A helix lined with both greasy and acidic side chains poses a chemical problem: a binder must cover the hydrocarbon without stranding the charges away from water. The site studied here, on 4a-hydroxytetrahydrobiopterin dehydratase from an unclassified member of the Flavobacteriaceae, offered such a helix beside a strand with backbone groups available for hydrogen bonding.

Target sequence: MEPLKRKYSFSSFEEAIVFIDQVAPIFSRENHHPQITNFYNTVEFVYFTTSANNTVTELDHKIANEVESSYKTLIRQS

Starting nanobody: QVQLQESGGGLVQSGGSLRLSCAASRNISSLLAMGWYRQAPGNQRELVASILSDGKTLYVDSVKGRFTISRDIAENTVYLQMNSLNPEDTAVYYCKGIGLTREGIGSYWGKGTQVTVSS

Predicted structure:
Amino acid sequence: MEPLKRKYSFSSFEEAIVFIDQVAPIFSRENHHPQITNFYNTVEFVYFTTSANNTVTELDHKIANEVESSYKTLIRQS
Amino acid sequence: QVQLQESGGGLVQSGGSLRLSCAASRNISSLLAMGWYRQAPGNQRELVASILSDGKTLYVDSVKGRFTISRDIAENTVYLQMNSLNPEDTAVYYCKGIGLTREGIGSYWGKGTQVTVSS
């Protein structure tokens, strides 16, 4: 199965960091953490379950959807 | 290293306003961001608003147009002006600072201030 990847772009490094901080409690609540990669103004999440031989499970999809919802609700102002 | 102290919470009627303050023990301009989070009973702590090091602001949909985050760098204080309050805004509001440490990104939390909006 192909990994579940989601990439998000932001206006700055600081905004990207705030987003990671916003969604981190989701991973702690589920005790299930993606690979998180930040490069300047982008953040990539890679979801998989190590106890399921590094496959993508329903929990991975649930968490990915919740992160996506958080992204969509964030309103930026200058 | 950075201590944060919230104030300004309380009981207010629906439609009312409150202004929260968060005083920092050190220079707030050195942080990547400062922001306000809230937690209602039985819910996860959630972002409300954030102000970035360059002064740009972020809000979640549910508070856009009603809440305004601002700062006073000289006083090392961040504010949240909350207007048009409704009972769904009832929560403990926490101030948070995000900065860089030798080990990466660190965060600092205040102790929280209760906001209760009666119907």
């Amino acid at each position: 199965m192909e990994p579940l990847k989601r990439k998000y772009s932001f206006s700055s490094f600081e905004e990207a960091i705030v987003f990671i901080d916003q969604v981190a409690p989701i991973f702690s609540r589920e005790n299930h953490h993606p690979q998180i990669t930040n490069f300047y103004n982008t953040v990539e999440f890679v979801y998989f379950t190590t106890s399921a031989n590094n496959t993508v499970t329903e929990l991975d999809h649930k968490i990915a959807n919740e992160v996506e919802s958080s992204y969509k609700t964030l309103i930026r102002q200058s | 290293q950075v201590q944060l102290q919230e104030s300004g919470g309380g009981l207010v009627q629906s439609g009312g306003s409150l202004r929260l303050s968060c005083a920092a023990s050190r220079n707030i301009s050195s942080l990547l961001a400062m922001g306000w989070y809230r937690q209602a009973p039985g819910n996860q702590r959630e972002l409300v608003a954030s102000i970035l090091s360059d002064g740009k602001t972020l809000y979640v949909d549910s508070v856009k147009g009603r809440f305004t985050i601002s700062r006073d760098i000289a006083e090392n204080t961040v504010y949240l002006q909350m207007n048009s309050l409704n009972p769904e805004d009832t929560a403990v509001y926490y101030c948070k600072g995000i900065g860089l440490t030798r080990e990466g990104i660190g965060s600092y939390w205040g102790k929280g201030t209760q906001v209760t909006v009666s119907s």

All structures and changes in binding were computed, and none was checked by experiment. Numbering runs sequentially along each chain, without an antibody scheme. Each mutant was built on the running best and compared with it.

The first substitution was T57G in CDR2, where the binder's Thr57 made a backbone-to-backbone hydrogen bond with the target's Gln77. In a word, the prediction was neutral. Glycine kept the bond, which needs no side chain, and the starting design remained the running best.

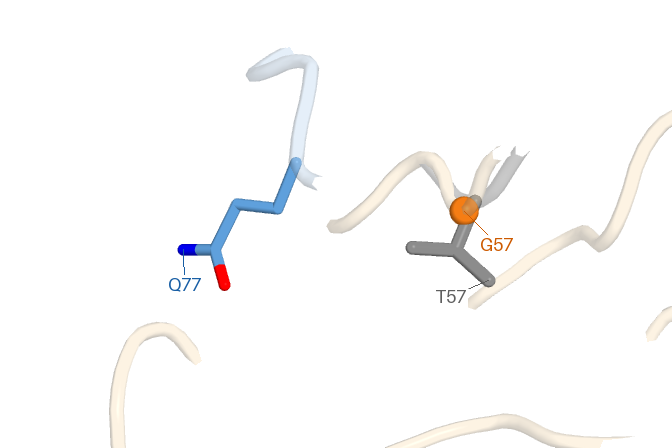
T57G beside target Gln77, with the old side chain gray, the new one orange and target residues blue. In every panel, a dashed line is a polar contact in that particular model; the description keeps to bonds found in a majority of the models.

I98L rearranged the branching of a CDR3 side chain that lay against the target's Val18 and Asp21. It seemed to leave predicted affinity intact. Leucine touched the same residues, suggesting that either shape could cover this patch.

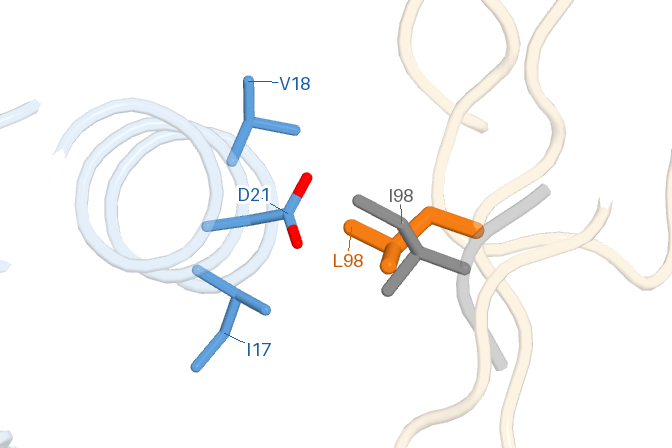
I98L with target Ile17, Val18 and Asp21.

I105V shortened the CDR3 residue resting on the target's Ile17. It would seem that modelled affinity stayed where it was. Valine still reached Ile17, so the extra carbon probably contributed little.

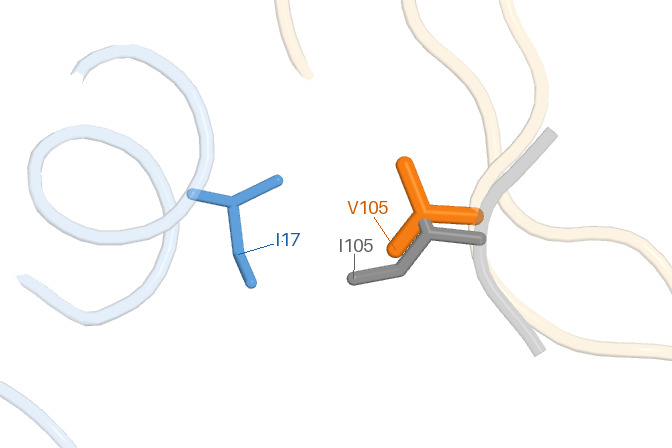
I105V with target Ile17.

T57L put a larger, greasier residue at the backbone link to the target's Gln77. The computed verdict was again neutral. Leu57 made no steady contact, and the binder's Leu58 left the target's Val18; why these losses cost so little was unclear.

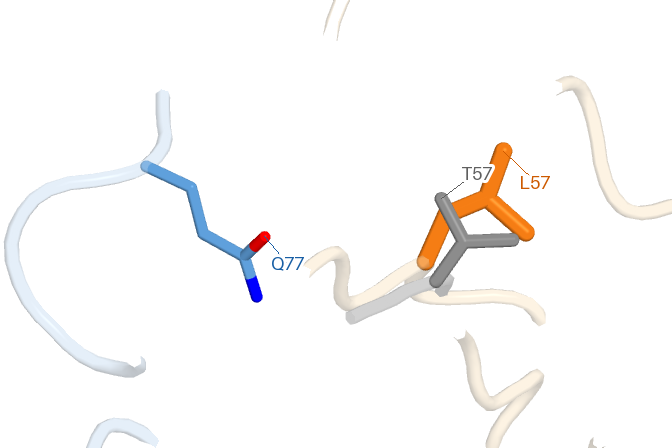
T57L with target Gln77.

L58N placed a polar amide in CDR2, where leucine had nestled against the target's Glu15, Val18 and Arg76. Predicted affinity seemed unchanged, but the nanobody shifted. Asn58 only grazed the target, and the binder's Tyr37 and Gln44 lost their hydrogen bonds. New contacts, including a salt bridge from binder Asp61 to target Arg76, may have compensated. None of the substitutions so far was kept.

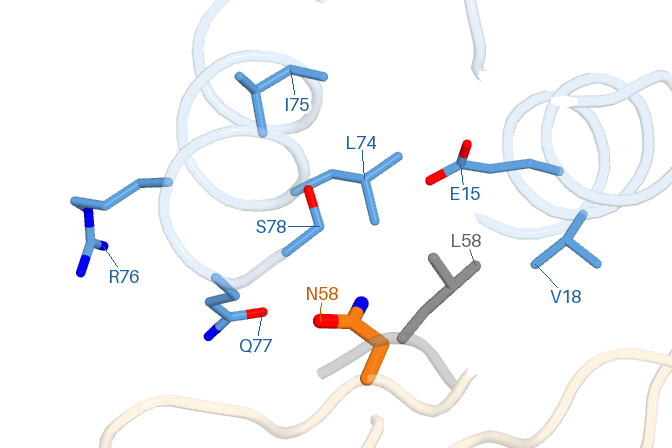
L58N with target Glu15, Val18 and Leu74 through Ser78.

T57G+Y59N+G106D altered both CDR2 and CDR3. Thr57 and Tyr59 had paired through their backbones with the target's Gln77 and Ile75, respectively, and Tyr59 also leaned on Gln77; Gly106 had no steady partner. Computed affinity came out higher, and this mutant became the running best. Both backbone bonds survived, Asp106 found no partner, and the binder's Leu58 traded target Val18 for Leu74. CDR2 may have settled differently along the strand, but no single substitution could take the credit.

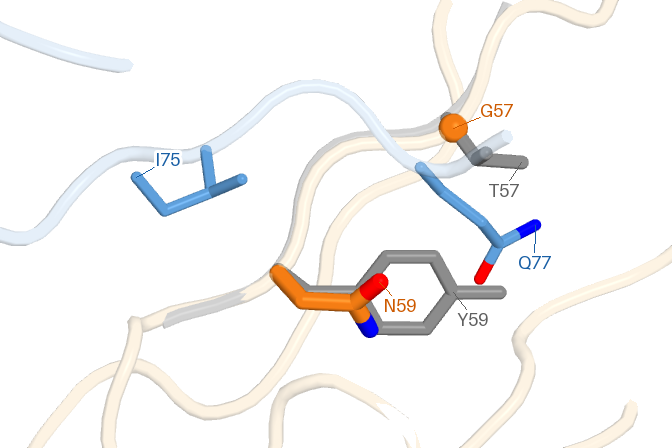
Y59N and T57G with target Ile75 and Gln77.

G57L added a side chain to the new glycine, whose backbone bonded to the target's Gln77. The prediction, in a word, was worse, and glycine stayed. That bond persisted, but the binder's Leu58 lost target Leu74, and its Ile69 lost a hydrogen bond to Gln77. Since leucine had been tolerated in the starting design, its cost probably depended on the surrounding substitutions.

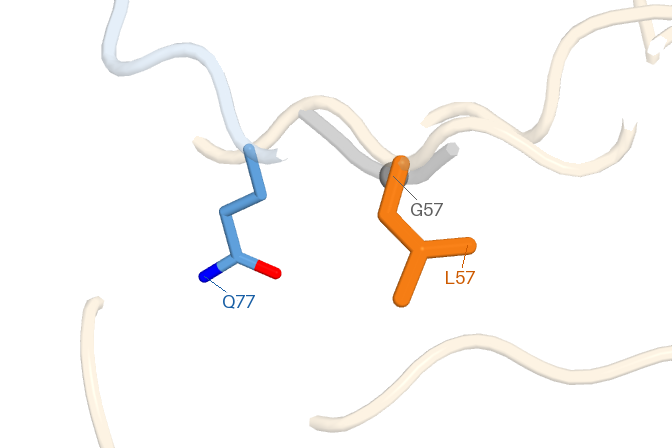
G57L with target Gln77.

K56R+G57T+I98L changed a lysine lying near the target's like-charged Arg76, the glycine bonded to Gln77, and the isoleucine touching Asp21. The combination seemed to diminish predicted affinity and was dropped. Arg56 hydrogen-bonded to the target's Ser11 and Ser12, Thr57 kept the backbone bond, and Leu98 touched Val18 and Asp21. As with G57L, binder Ile69 let go of Gln77, which hinted at a preference for glycine at 57 without proving it.

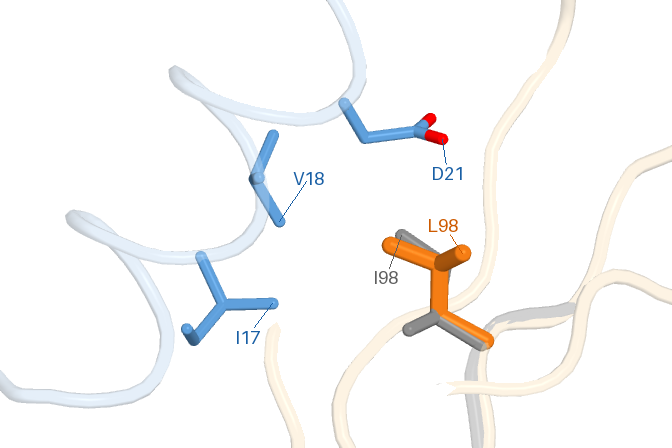
I98L with target Ile17, Val18 and Asp21.

I105M offered a longer, more flexible side chain where isoleucine met the target's Ile17. It would seem that computed affinity held level, so Ile105 stayed. Methionine made the same contact, as valine had, suggesting that this spot accepted various hydrophobic shapes.

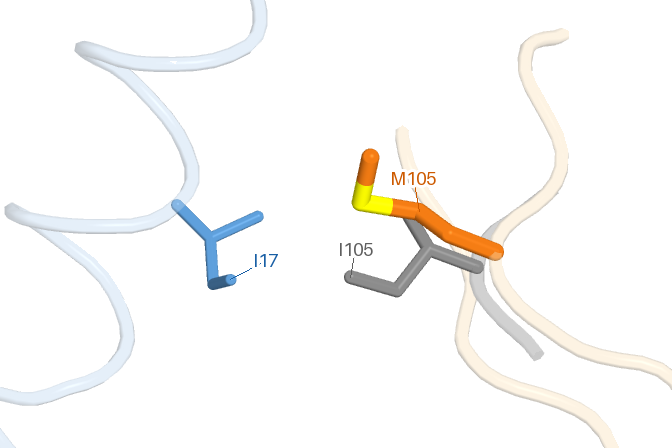
I105M with target Ile17.

L58Y introduced an aromatic ring where leucine sat among the target's Glu15, Leu74 and Arg76. The prediction was far worse, and the mutant was set aside. No reliable binding arrangement emerged. The ring may have been too bulky for this junction of helix and strand.

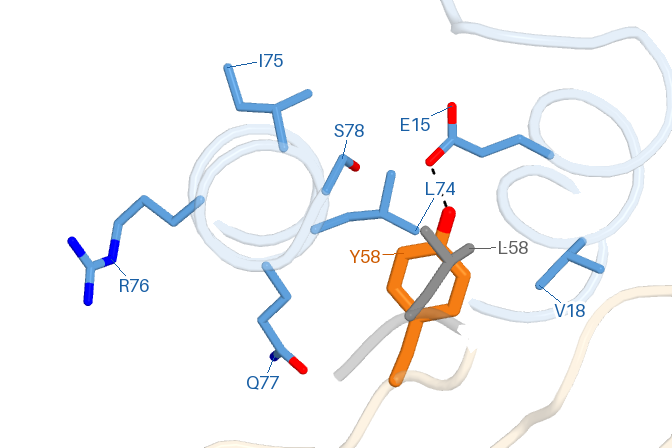
L58Y with target Glu15, Val18 and Leu74 through Ser78.

A33G+G57L+L58P changed that same leucine, the glycine bonded to the target's Gln77, and a CDR1 alanine that brushed Val18. Modelled affinity seemed to fall sharply, and the running best stood. The nanobody could not be placed with confidence. Proline lacks a backbone NH and can distort a strand, but G57L was already unfavorable alone, so the blame could not be assigned.

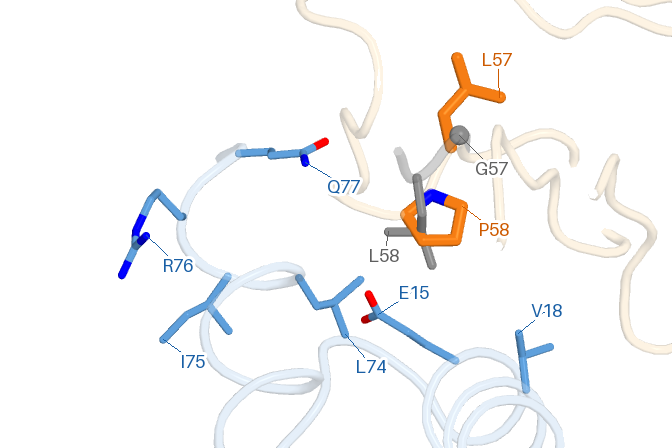
L58P and G57L with target Glu15, Val18 and Leu74 through Gln77.

L32Y+L58N+N59S replaced the CDR1 leucine covering the target's Phe13 and Glu14, the leucine between helix and strand, and the asparagine backbone-bonded to Ile75. Predicted affinity ended up much lower, and none was kept. With no dependable model of the complex, the cause remained uncertain, though changing both leucines may have removed too much well-fitted hydrophobic surface.

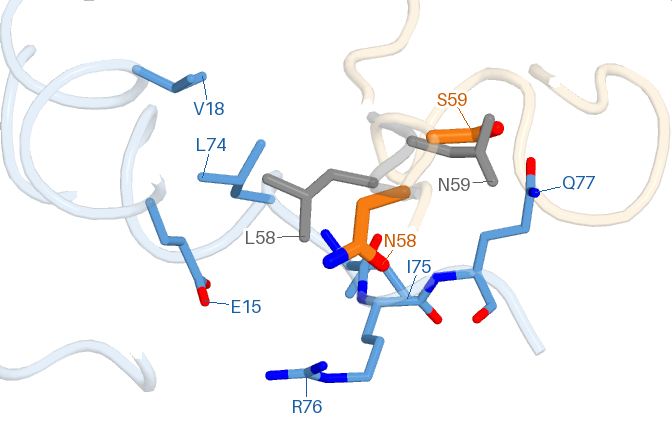
L58N and N59S, overlaid on the running best's pose, with target Glu15, Val18 and Leu74 through Gln77.

S53D+G57D+I98T altered a CDR2 serine hydrogen-bonded to the target's Glu14, the glycine paired with Gln77, and the isoleucine against Asp21. The computed result was far worse, and it too was discarded. No convincing complex formed. Repulsion between the added aspartates and the acidic helix was one possibility, and lost hydrophobic cover at 98 another.

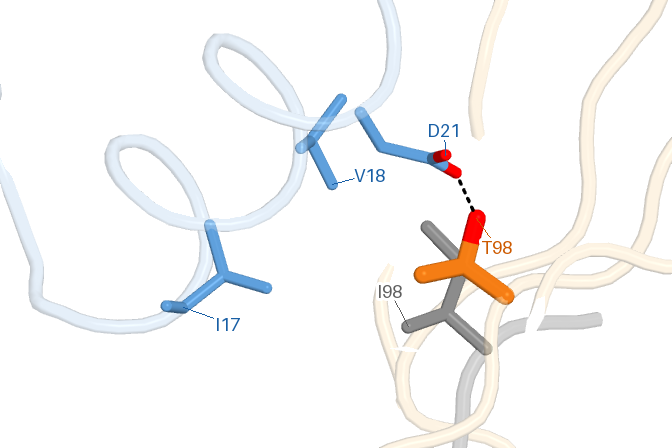
I98T with target Ile17, Val18 and Asp21.

K96R exchanged one positive side chain for another at the base of CDR3, where lysine formed a salt bridge with the target's Asp21. It seemed to enhance predicted affinity greatly and became the running best. Arginine kept the bridge, while in the binder's framework Tyr37 gained hydrogen bonds to the backbone of target Asp21 and Gln22, and Gln44 settled on Pro25. Arginine's flat guanidinium group can engage both oxygens of a carboxylate, which may have seated this whole face more firmly.

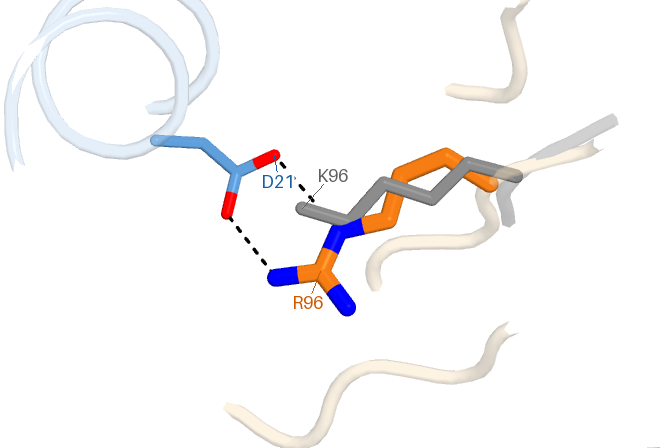
K96R with target Asp21.

L100Y enlarged a CDR3 residue that had no steady partner. It would seem that modelled affinity remained where it was, and Leu100 was retained. Tyrosine reached the target's Phe13 and other contacts appeared, but the binder's Leu32 lost target Ile17. The additional contacts evidently brought no net benefit.

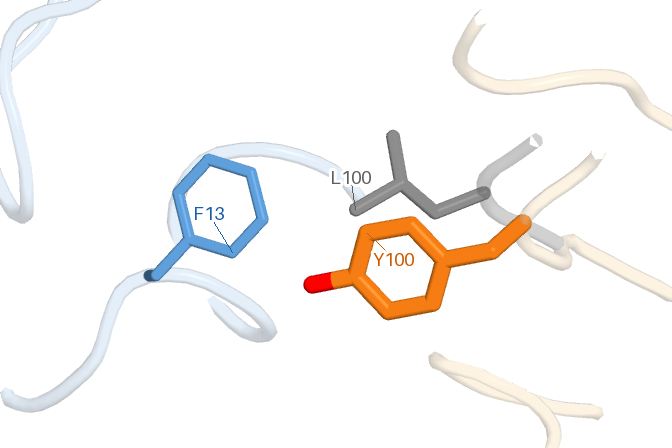
L100Y with target Phe13.

N59V made a polar residue hydrophobic where its backbone bonded to the target's Ile75. In a word, the prediction was better, and this mutant became the running best. Valine preserved the bond and added side-chain packing against Ile75 and Gln77. Its branched shape favors strand conformations, so it probably supported the pairing while covering nearby hydrocarbon.

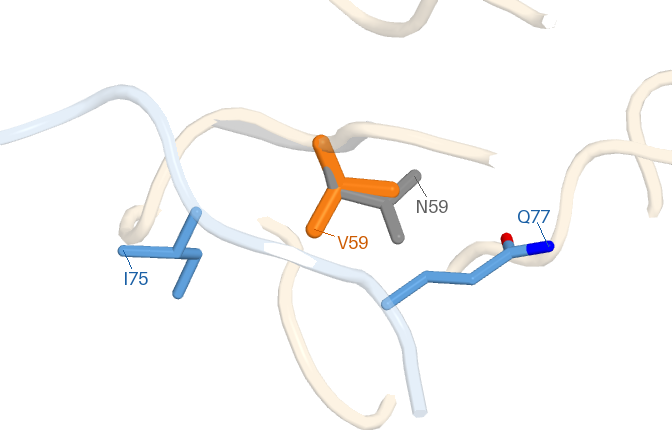
N59V with target Ile75 and Gln77.

L58K put a positive charge where leucine touched the target's Glu15, Leu74 and Arg76. It seemed to diminish computed affinity severely and was not kept. Lysine did form a salt bridge with Glu15, but the nanobody shifted, pulling its Leu32 off target Phe13 and breaking the bonds from its Tyr37 to Asp21. The new ion pair apparently could not repay those losses.

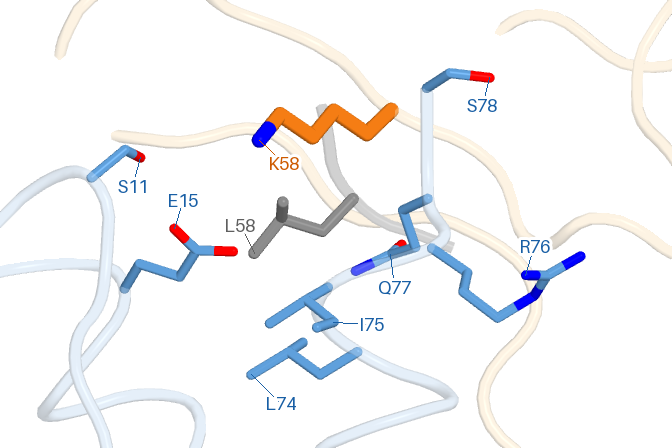
L58K with target Ser11, Glu15 and Leu74 through Ser78.

L52I+G57N+I98T changed the CDR2 leucine lying on the target's Glu14 and Glu15, the glycine bonded to Gln77, and the isoleucine covering Val18 and Asp21. Predicted affinity was left far lower, and the running best was unchanged. No trustworthy arrangement remained to explain the drop. Both mutants containing I98T fared poorly, but both also replaced Gly57.

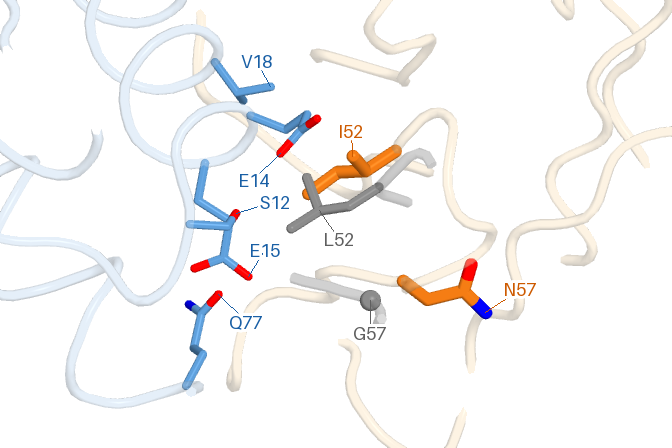
L52I and G57N with target Ser12, Glu14, Glu15, Val18 and Gln77.

The best design overall carried T57G+Y59V+K96R+G106D. It was predicted to bind far better than the starting nanobody, with a confidently modelled interface.

Final sequence: QVQLQESGGGLVQSGGSLRLSCAASRNISSLLAMGWYRQAPGNQRELVASILSDGKGLVVDSVKGRFTISRDIAENTVYLQMNSLNPEDTAVYYCRGIGLTREGIDSYWGKGTQVTVSS

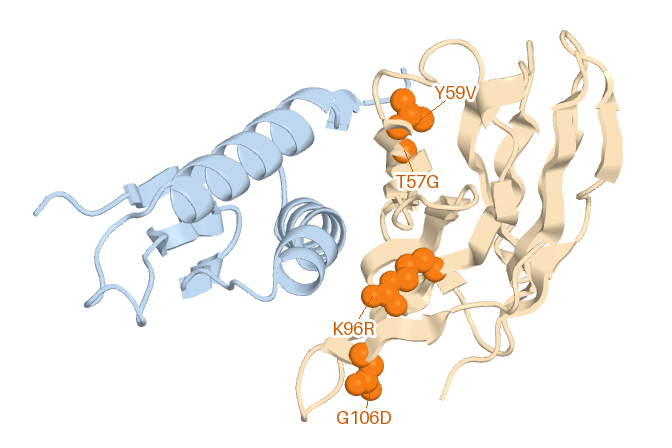
The whole final complex, with the target pale blue, the binder pale orange and side chains that differ from the start shown as orange spheres.

For this target, the predictions favor a binder that holds the helix and the strand together. On the helix, they favor arginine at binder position 96 against target Asp21, supported by hydrogen bonds from framework Tyr37 and Gln44. Aliphatic residues at 32, 52 and 98 cover the target's surface from Phe13 to Asp21. Along the strand, binder positions 57, 59 and 61 pair through their backbones with target Gln77, Ile75 and Thr73, with glycine preferred at 57 in the improved designs and a compact, branched hydrophobe at 59. Leucine at 58 spans the two surfaces.

Binder positions 100 and 105 appeared tolerant but offered no predicted gain, and Asp106 was never tested alone. The predictions argue against an aromatic ring or a positive charge at 58 and, less conclusively, against proline there, added acids near the target's glutamates, or a polar residue at 98. They also discourage gaining a new contact at the price of shifting the nanobody off its existing ones.